# An antibody Fv against a bacterial MoaF-like domain

The starting design is an antibody Fv modelled against a bacterial MoaF-like domain-containing protein, where it sits over a loop and the neighbouring strands.

Target sequence: MSNTIEIIGKKFHANFADFAFELSFESETQLTWKALTNEEFGAFETVSITKTEIRPNVYMIYWKEKSGTTVTHLEDFENGIVYTNITDPDNNFTNLKGTLKQL

Starting design: VH: EVQLVQSGAEVKKPGASVKVSCKASGYNFETSFLHWVRQAPGQGLEWIGGIVIYFDSTVYRRKFQGRVTMTADTSTSTVYMELSSLRSEDTAVYYCARLGDPWYFDVWGQGTLVTVSS VL: DVQVTQSPSSLSASVGDRVTITCRSSQSLDDDNNNKVLSWYLHKPGKAPQLLIYEGSKRASGVPDRFSGSGSGTDFTLTISSLQPEDFATYYCMQFEPNNATFGQGTKVEIK

Predicted starting complex, target first:
Amino acid sequence: MSNTIEIIGKKFHANFADFAFELSFESETQLTWKALTNEEFGAFETVSITKTEIRPNVYMIYWKEKSGTTVTHLEDFENGIVYTNITDPDNNFTNLKGTLKQL
Amino acid sequence: EVQLVQSGAEVKKPGASVKVSCKASGYNFETSFLHWVRQAPGQGLEWIGGIVIYFDSTVYRRKFQGRVTMTADTSTSTVYMELSSLRSEDTAVYYCARLGDPWYFDVWGQGTLVTVSS
Amino acid sequence: DVQVTQSPSSLSASVGDRVTITCRSSQSLDDDNNNKVLSWYLHKPGKAPQLLIYEGSKRASGVPDRFSGSGSGTDFTLTISSLQPEDFATYYCMQFEPNNATFGQGTKVEIK
């Protein structure tokens, strides 16, 4: 039996090796991401998210960015794993597995 | 209670290096961003760069690229800035500052005077 | 390259005066919601800089009501509604953007 991990009001480090992000869950419907690597350091956006529970402490979280980029995360807070699908406005598709750590 | 305390003043000759420390207390050091800003005599504030402590990632203003190195020691809650190949125009007060969310310098160290003279 | 220019570079004023300092960016900042990244600082000789205003208009903790910030796009303003003796200092705006932070050149406020 897993205890519910509290996410709202918390920050997480999503590390995909070549990129890393700080994720701040502001509310059930708002997330702020901040880029932490390379020339993107300091880029950020607060986005409206949908969070769907797949199973306890595992969520599909997705949003659209102002640029038109679409992002889908599968965030497994139980095991500290995140998967991301990112499609940018030029149809470049990125699929990565990373780690997820509460800060 | 949140504090950034910097090492003392330094006098250096041109061509030398200087390493300035910034010790943090009163907050969670490992989840923070520490940056460095300097002020030369008669000049304004100039951003140098910063470090993401928990990821050990750095960003440097282009003009300092290749001369500056920032490191963190989590066991002592201390960030270091090392500036090499010093010139007289590097004479300045160097400040460390915490980069707050979203992106403003909310806590500053007391400053460290570095004097570069022959 | 982003330029951040303050106006005026210096001014002389008396206690009780209303003081207005402007900060102009060569590029428009992001939209108005969560993307304003302009802040204002006070700096006195021998002391560390002090945050006054963040996100363009929000007053930092412990900062007196006489300080206010406003603006959007390329133009931002710091206003001191009634200048006090402790307000004689140099004021800086700072624009943060990806991979860079840029301070204005400063505005020195001197006693007349």

Numbering is sequential along each chain. Binder residues carry VH or VL, and residues without a chain label belong to the target.

F41, in the target loop, is surrounded by VH F33, VH V52, VH L99 and VL F96, and shares a backbone hydrogen bond with VL N99. Nearby, F44 meets VH W103, VL N35 and VL V37. On the strands, VH Y54 and VH F55 lie against H13, while VH D101 forms salt bridges with K11 and K34.

The structures are computed, and every effect comes from comparing predicted interfaces rather than from measurement. Each mutant is built on, and compared with, the best design so far, called the template.

## The heavy chain along H13, T37 and L103

VH Y54→T + VH S57→M ranks about level with the template. Both sites lie in CDR-H2. Threonine keeps the contact that tyrosine makes with H13, and methionine reaches T37 and F41, where serine only grazes L36 and T37. VL N99 also gains a hydrogen bond to the backbone of N38. The added contact brings no evident advantage, and neither mutation is kept.

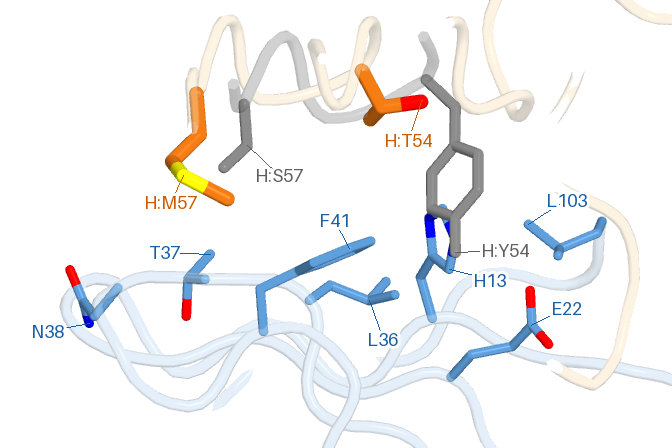
VH Y54→T + VH S57→M near target H13, T37 and F41, with old side chains in gray, new ones in orange and target residues in blue. These views use one predicted model apiece and draw its polar contacts as dashes; the text goes by what most predictions agree on, which may be fewer bonds.

VH T31→K + VH S57→Y is predicted to bind much more weakly. In the template, VH T31 of CDR-H1 rests on L103, and VH S57 sits at the edge of the target loop. Both replacements are considerably larger and may crowd the interface, but the mutant has no reliable modelled position from which to read contacts. The template stands.

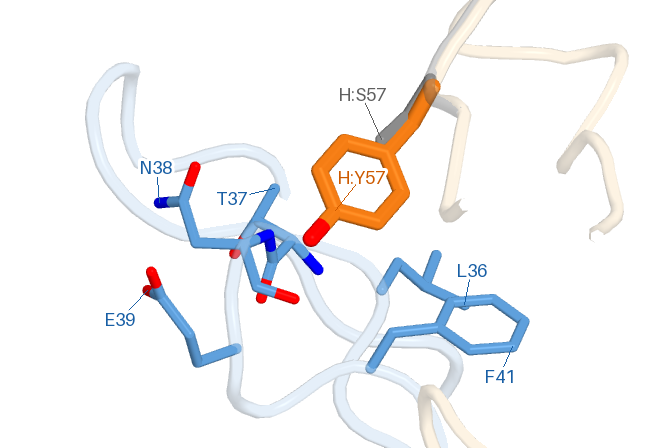
VH S57→Y, laid onto the template's pose, beside target L36, T37 and F41.

VH T31→R + VL V37→T ranks far worse, and its placement is uncertain. Arginine puts a long, positive side chain at the L103 contact, while threonine puts a hydroxyl in place of a methyl where CDR-L1 meets F44. Either could spoil nonpolar packing, and the pair does not reveal which matters. Both are dropped.

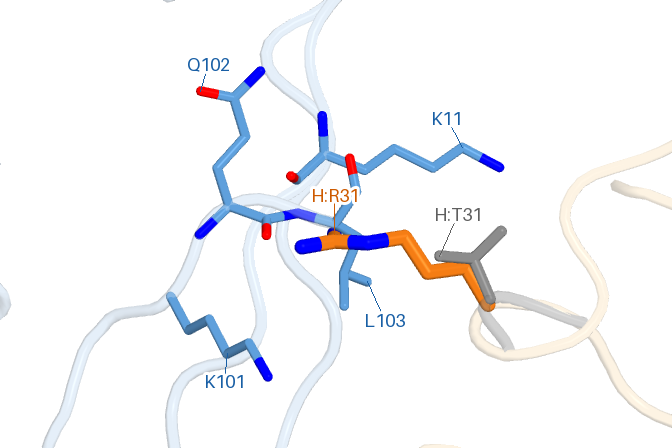
VH T31→R, laid onto the template's pose, near target K11, K101 and L103.

VH F55→Y leaves predicted binding essentially unchanged. Phenylalanine lies across H13, N15, A20 and T37. Tyrosine covers much the same patch, adds L36 and meets H13 through a hydrogen bond. The site seems to accept either ring, perhaps because the new bond only repays the cost of taking the hydroxyl out of water. The template keeps phenylalanine.

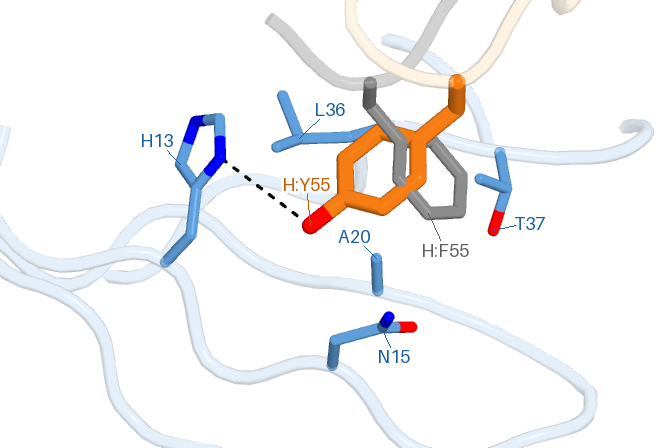
VH F55→Y among target H13, N15, A20, L36 and T37.

## The F41 loop and its flanks

VH S57→D + VL P98→L is predicted to weaken binding greatly and is set aside. Aspartate brings negative charge toward a loop that already carries E39 and E40, and leucine replaces the rigid CDR-L3 proline resting on A43. Repulsion and altered loop shape are both plausible, but no dependable complex is available to distinguish them.

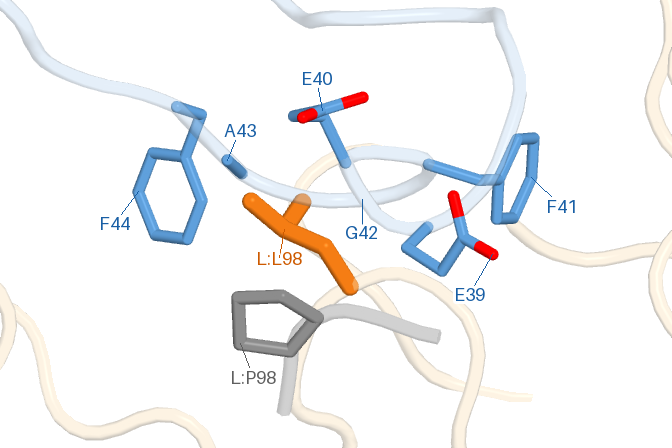
VL P98→L, laid onto the template's pose, along target E39 to F44.

With VH F33→D + VH Y54→M, the design ranks far worse and cannot be placed with confidence. VH F33 normally lies against L36 and F41, hydrophobic surroundings that would poorly accommodate a carboxylate. That makes aspartate the likelier cause, although methionine at the H13 contact is not tested alone. Neither is retained.

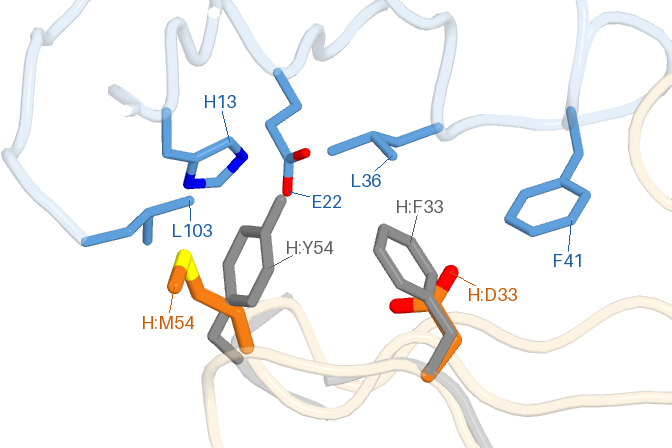
VH F33→D + VH Y54→M, laid onto the template's pose, near target H13, L36 and F41.

VH Y54→H ranks about the same as the template. Histidine rests on H13 as tyrosine does. Elsewhere, VL D32 meets K66 and VL N99 bonds to the backbone of N38, while VH F55 loses T37. Together with the threonine variant, this suggests that the tyrosine ring offers nothing special here. The template is unchanged.

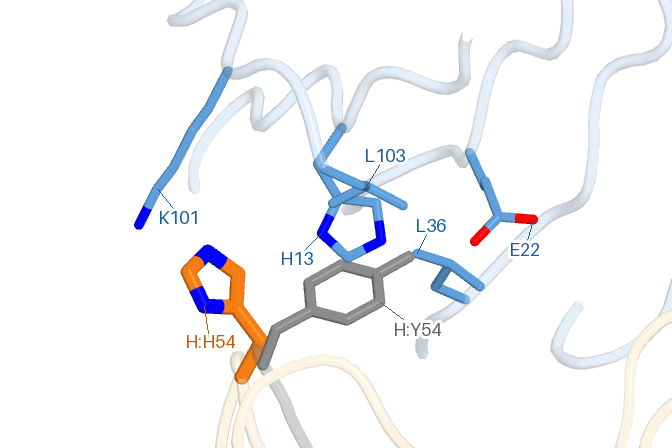
VH Y54→H beside target H13, E22 and K101.

VH T31→D + VH D101→L is expected to bind far more weakly and is discarded. Leucine in CDR-H3 cannot form the salt bridges with K11 and K34, although it removes a like charge from the vicinity of E22. The other mutation puts a charge at the L103 contact. Lost ion pairing is a reasonable explanation, but the mutant's contacts are uncertain and either change could contribute.

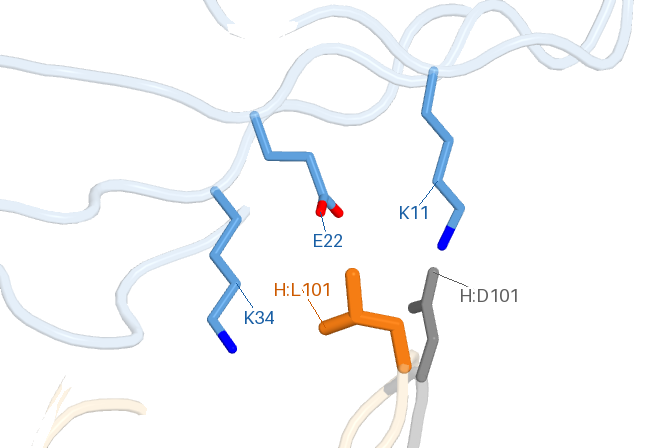
VH D101→L with target K11, E22 and K34.

## The G42 to F44 segment and the light chain

VL V37→F is predicted to weaken binding sharply. Valine lies directly against F44, and the phenylalanine variant has no well-defined position on the target. Aromatic rings often pair favourably, but they need room, and this site probably has space only for a compact side chain. Valine stays.

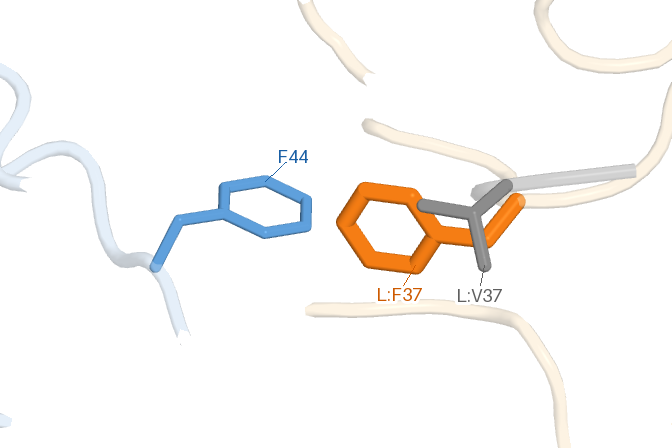
VL V37→F, laid onto the template's pose, next to target F44.

VH Y54→R + VH W103→Y ranks far worse and is not kept. The CDR-H3 tryptophan spans K34, G42 and F44 and hydrogen-bonds to the backbone of G42. Tyrosine has a smaller ring and holds its donor elsewhere, while arginine at the H13 contact brings positive charge near K101. With no trustworthy structure for the mutant, both remain possible causes.

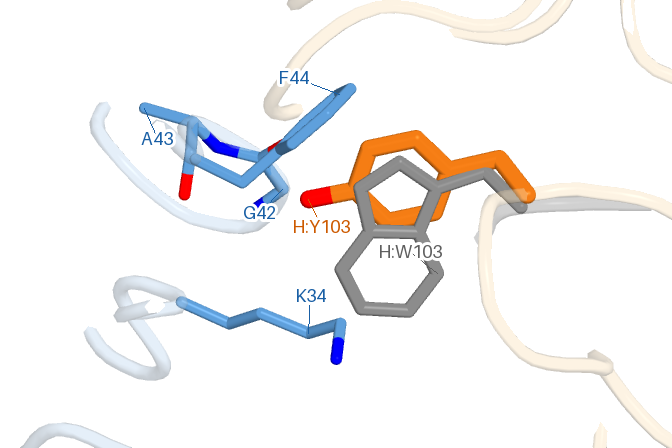
VH W103→Y, laid onto the template's pose, against target K34, G42 and F44.

For VL D30→E + VL P98→E, predicted binding is much weaker, and the complex is poorly defined. VL D30 has no consistent target contact, so suspicion falls mainly on the proline site. Glutamate there would loosen the backbone over A43 and add negative charge near E39 and E40. The template keeps both original residues.

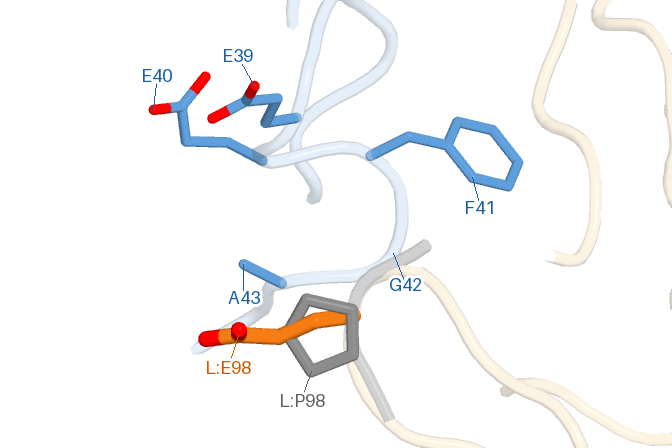
VL P98→E beside target E39, E40 and A43.

VH W103→M + VL N99→F ranks far worse, so the template holds. Methionine lacks the broad indole that covers F44, and its side chain cannot donate a hydrogen bond to G42. Phenylalanine adds bulk where asparagine touches E39, which might disturb the backbone pairing with F41. These are inferences from the template, since the mutant finds no convincing fit.

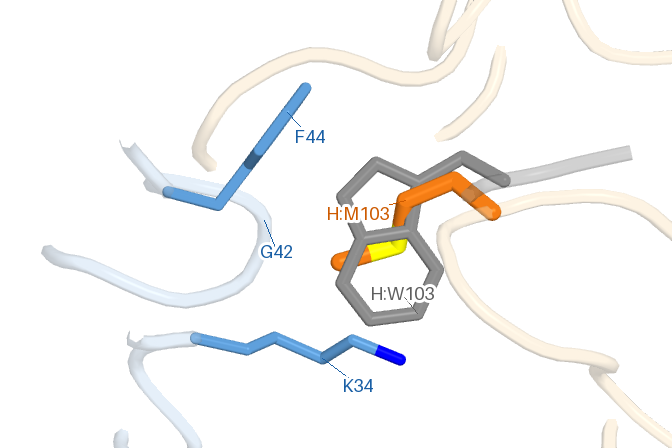
VH W103→M with target K34, G42 and F44.

## The H13 patch and the pocket around F41

VH Y54→E is predicted to bind much more tightly. Where tyrosine simply rests against H13, glutamate hydrogen-bonds to it and forms a salt bridge with K101. VL N99 also gains its bond to the N38 backbone, but that appears without benefit in the threonine and histidine variants. Those variants, like tyrosine, only lie against H13, so the charged, polar pairing is the likely source of the gain. This mutant becomes the template.

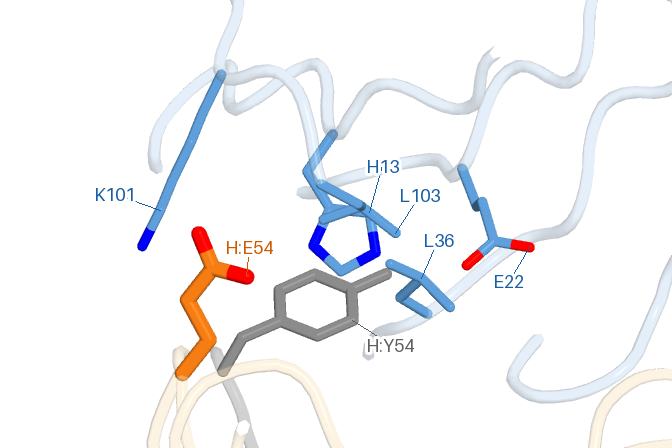
VH Y54→E among target H13, E22 and K101.

VH H35→L + VH F55→T ranks far worse than the new template and is dropped. VH H35 only brushes F41, whereas VH F55 here covers N15, A20, L36 and T37. Threonine is probably too small for that surface, and leucine could reshape the pocket around F41. The modelled placement is too doubtful to show either effect.

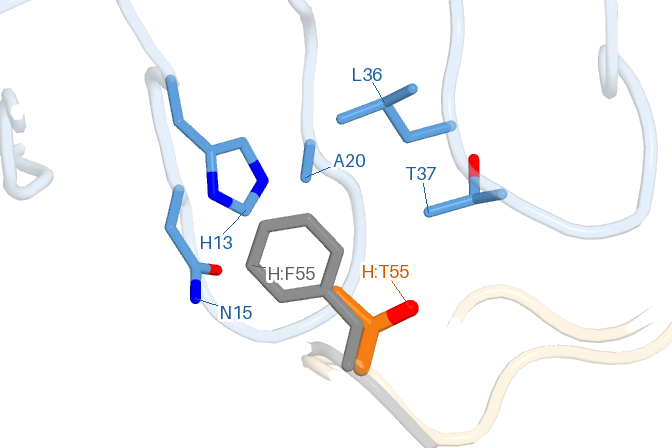
VH F55→T over target H13, N15, A20, L36 and T37.

VH F33→L + VL P98→V is predicted to strengthen binding. Leucine keeps F41 but gives up L36, which VH V52 takes over, and VH H35 and VH V59 now close against F41. The new valine retains proline's contact with A43 and adds E40. In exchange, VH W103 loses a contact with F41, VL N35 leaves F44, and VL N99 loses its bond to N38. A smaller hydrophobic residue may let the pocket settle around F41, but neither mutation can be credited alone. Both enter the template.

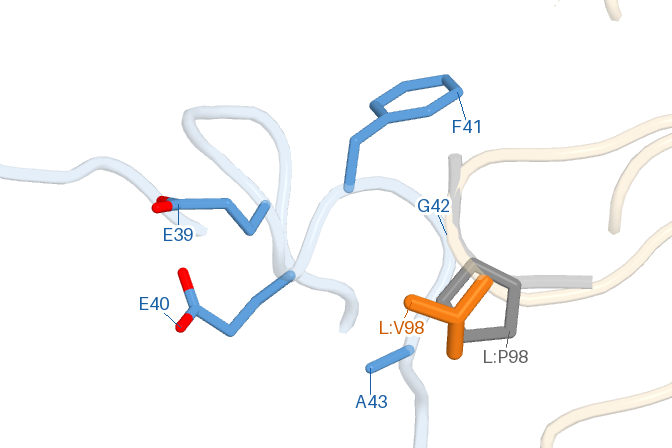
VL P98→V beside target E40, F41 and A43.

## Around K34 and K66

VH P102→L + VL G56→V ranks better, and both are carried forward. The CDR-H3 proline scarcely reaches K34, whereas leucine lies against both K34 and F44. VL N35 regains F44, although VH D101 no longer packs closely against K34 and a backbone hydrogen bond from VL D32 to K66 disappears. Leucine suits the aliphatic stem of a lysine and the surface of an aromatic ring, making it the likelier contributor. VL position 56, in CDR-L2, has no persistent target contact before or after, but an indirect effect is possible.

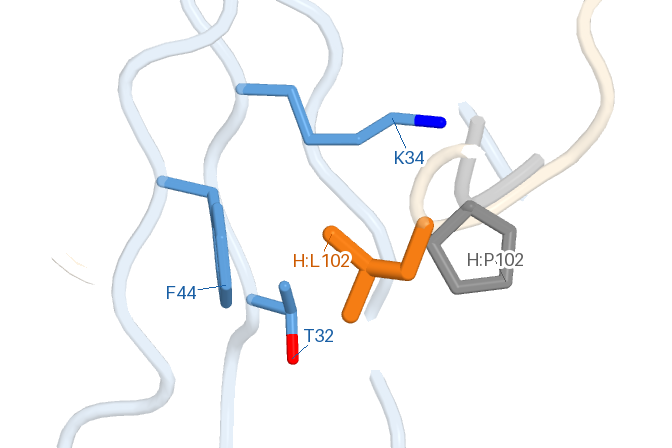
VH P102→L with target T32, K34 and F44.

VL D32→G makes no appreciable difference to predicted binding. Aspartate and glycine both only skim K66, suggesting that this CDR-L1 side chain contributes little. The template retains aspartate.

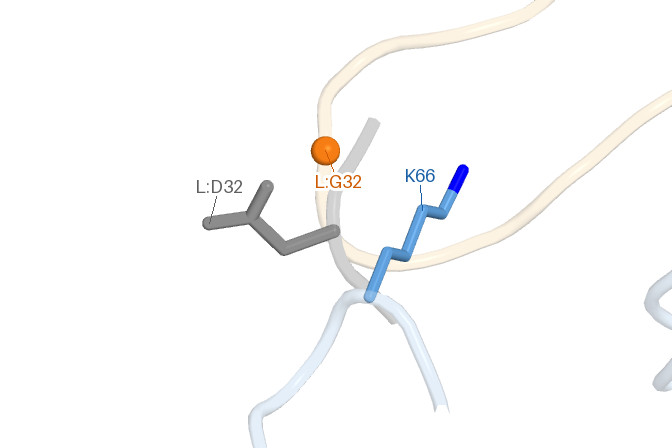
VL D32→G near target K66.

VH D101→N + VH L102→D is predicted to bind more weakly. Asparagine touches K11 and E22 and makes a backbone hydrogen bond with K34, but gives up the salt bridges. The new aspartate pairs with K34 while losing leucine's contact with F44. VH W103 gains F41 and VL F96 gains G42, yet the tryptophan's hydrogen bond to G42 is lost. Moving the charge along by one residue apparently fails to make up for these losses, and the template stays as it is.

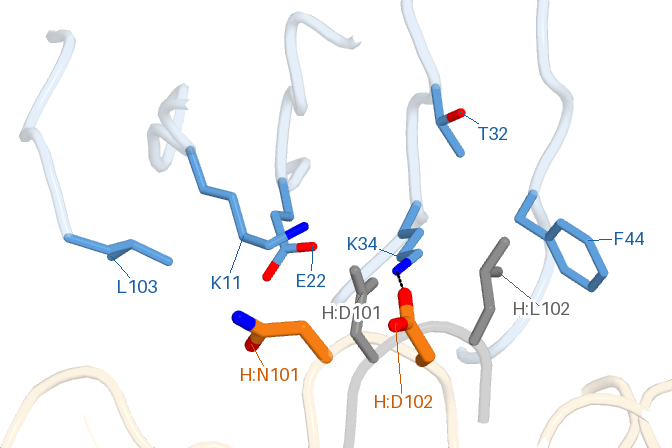
VH D101→N + VH L102→D among target K11, E22, K34 and F44.

## The whole interface

The best design carries VH F33→L + VH Y54→E + VH P102→L + VL G56→V + VL P98→V. It ranks far better than the start, and its interface is predicted with confidence.

Its sequence: VH: EVQLVQSGAEVKKPGASVKVSCKASGYNFETSLLHWVRQAPGQGLEWIGGIVIEFDSTVYRRKFQGRVTMTADTSTSTVYMELSSLRSEDTAVYYCARLGDLWYFDVWGQGTLVTVSS VL: DVQVTQSPSSLSASVGDRVTITCRSSQSLDDDNNNKVLSWYLHKPGKAPQLLIYEVSKRASGVPDRFSGSGSGTDFTLTISSLQPEDFATYYCMQFEVNNATFGQGTKVEIK

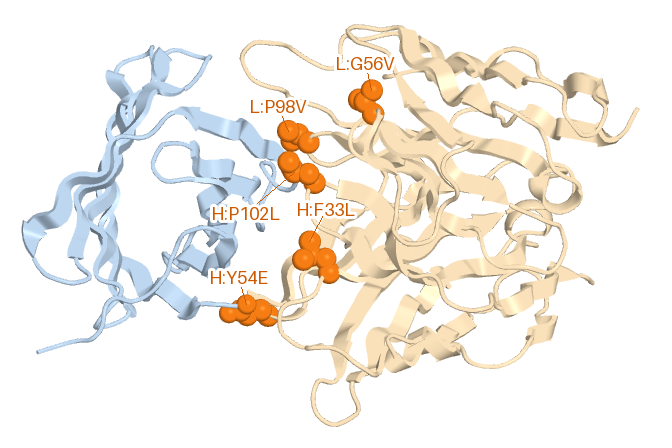
The whole final complex, with the target in pale blue, the binder in pale orange and side chains that differ from the start as orange spheres.

The predictions favour a binder that fits closely around the target's F41 and F44. For F41, that means a largely nonpolar pocket of VH L33, VH H35, VH V52, VH V59 and VL F96, with VL N99 pairing to the backbone and a compact VL V98 over E40 and A43. For F44, it means tryptophan at VH 103, bonded to the G42 backbone, together with an aliphatic residue at VH 102, a small hydrophobe at VL 37 and the hydrogen-bonding VL N35.

On the strands, they favour acidic residues placed to meet lysines: glutamate at VH 54 for K101 and H13, the only gain traced to a single mutation, and aspartate at VH 101 for K11 and K34. VH 55 is well served by an aromatic ring, either phenylalanine or tyrosine.

The clearest change to avoid is a bulky ring at VL 37. Paired mutations also argue, less specifically, against charge at VH 31 or VH 33, acids near the target's E39 and E40, smaller side chains at VH 55 or VH 103, and removal of the charge at VH 101.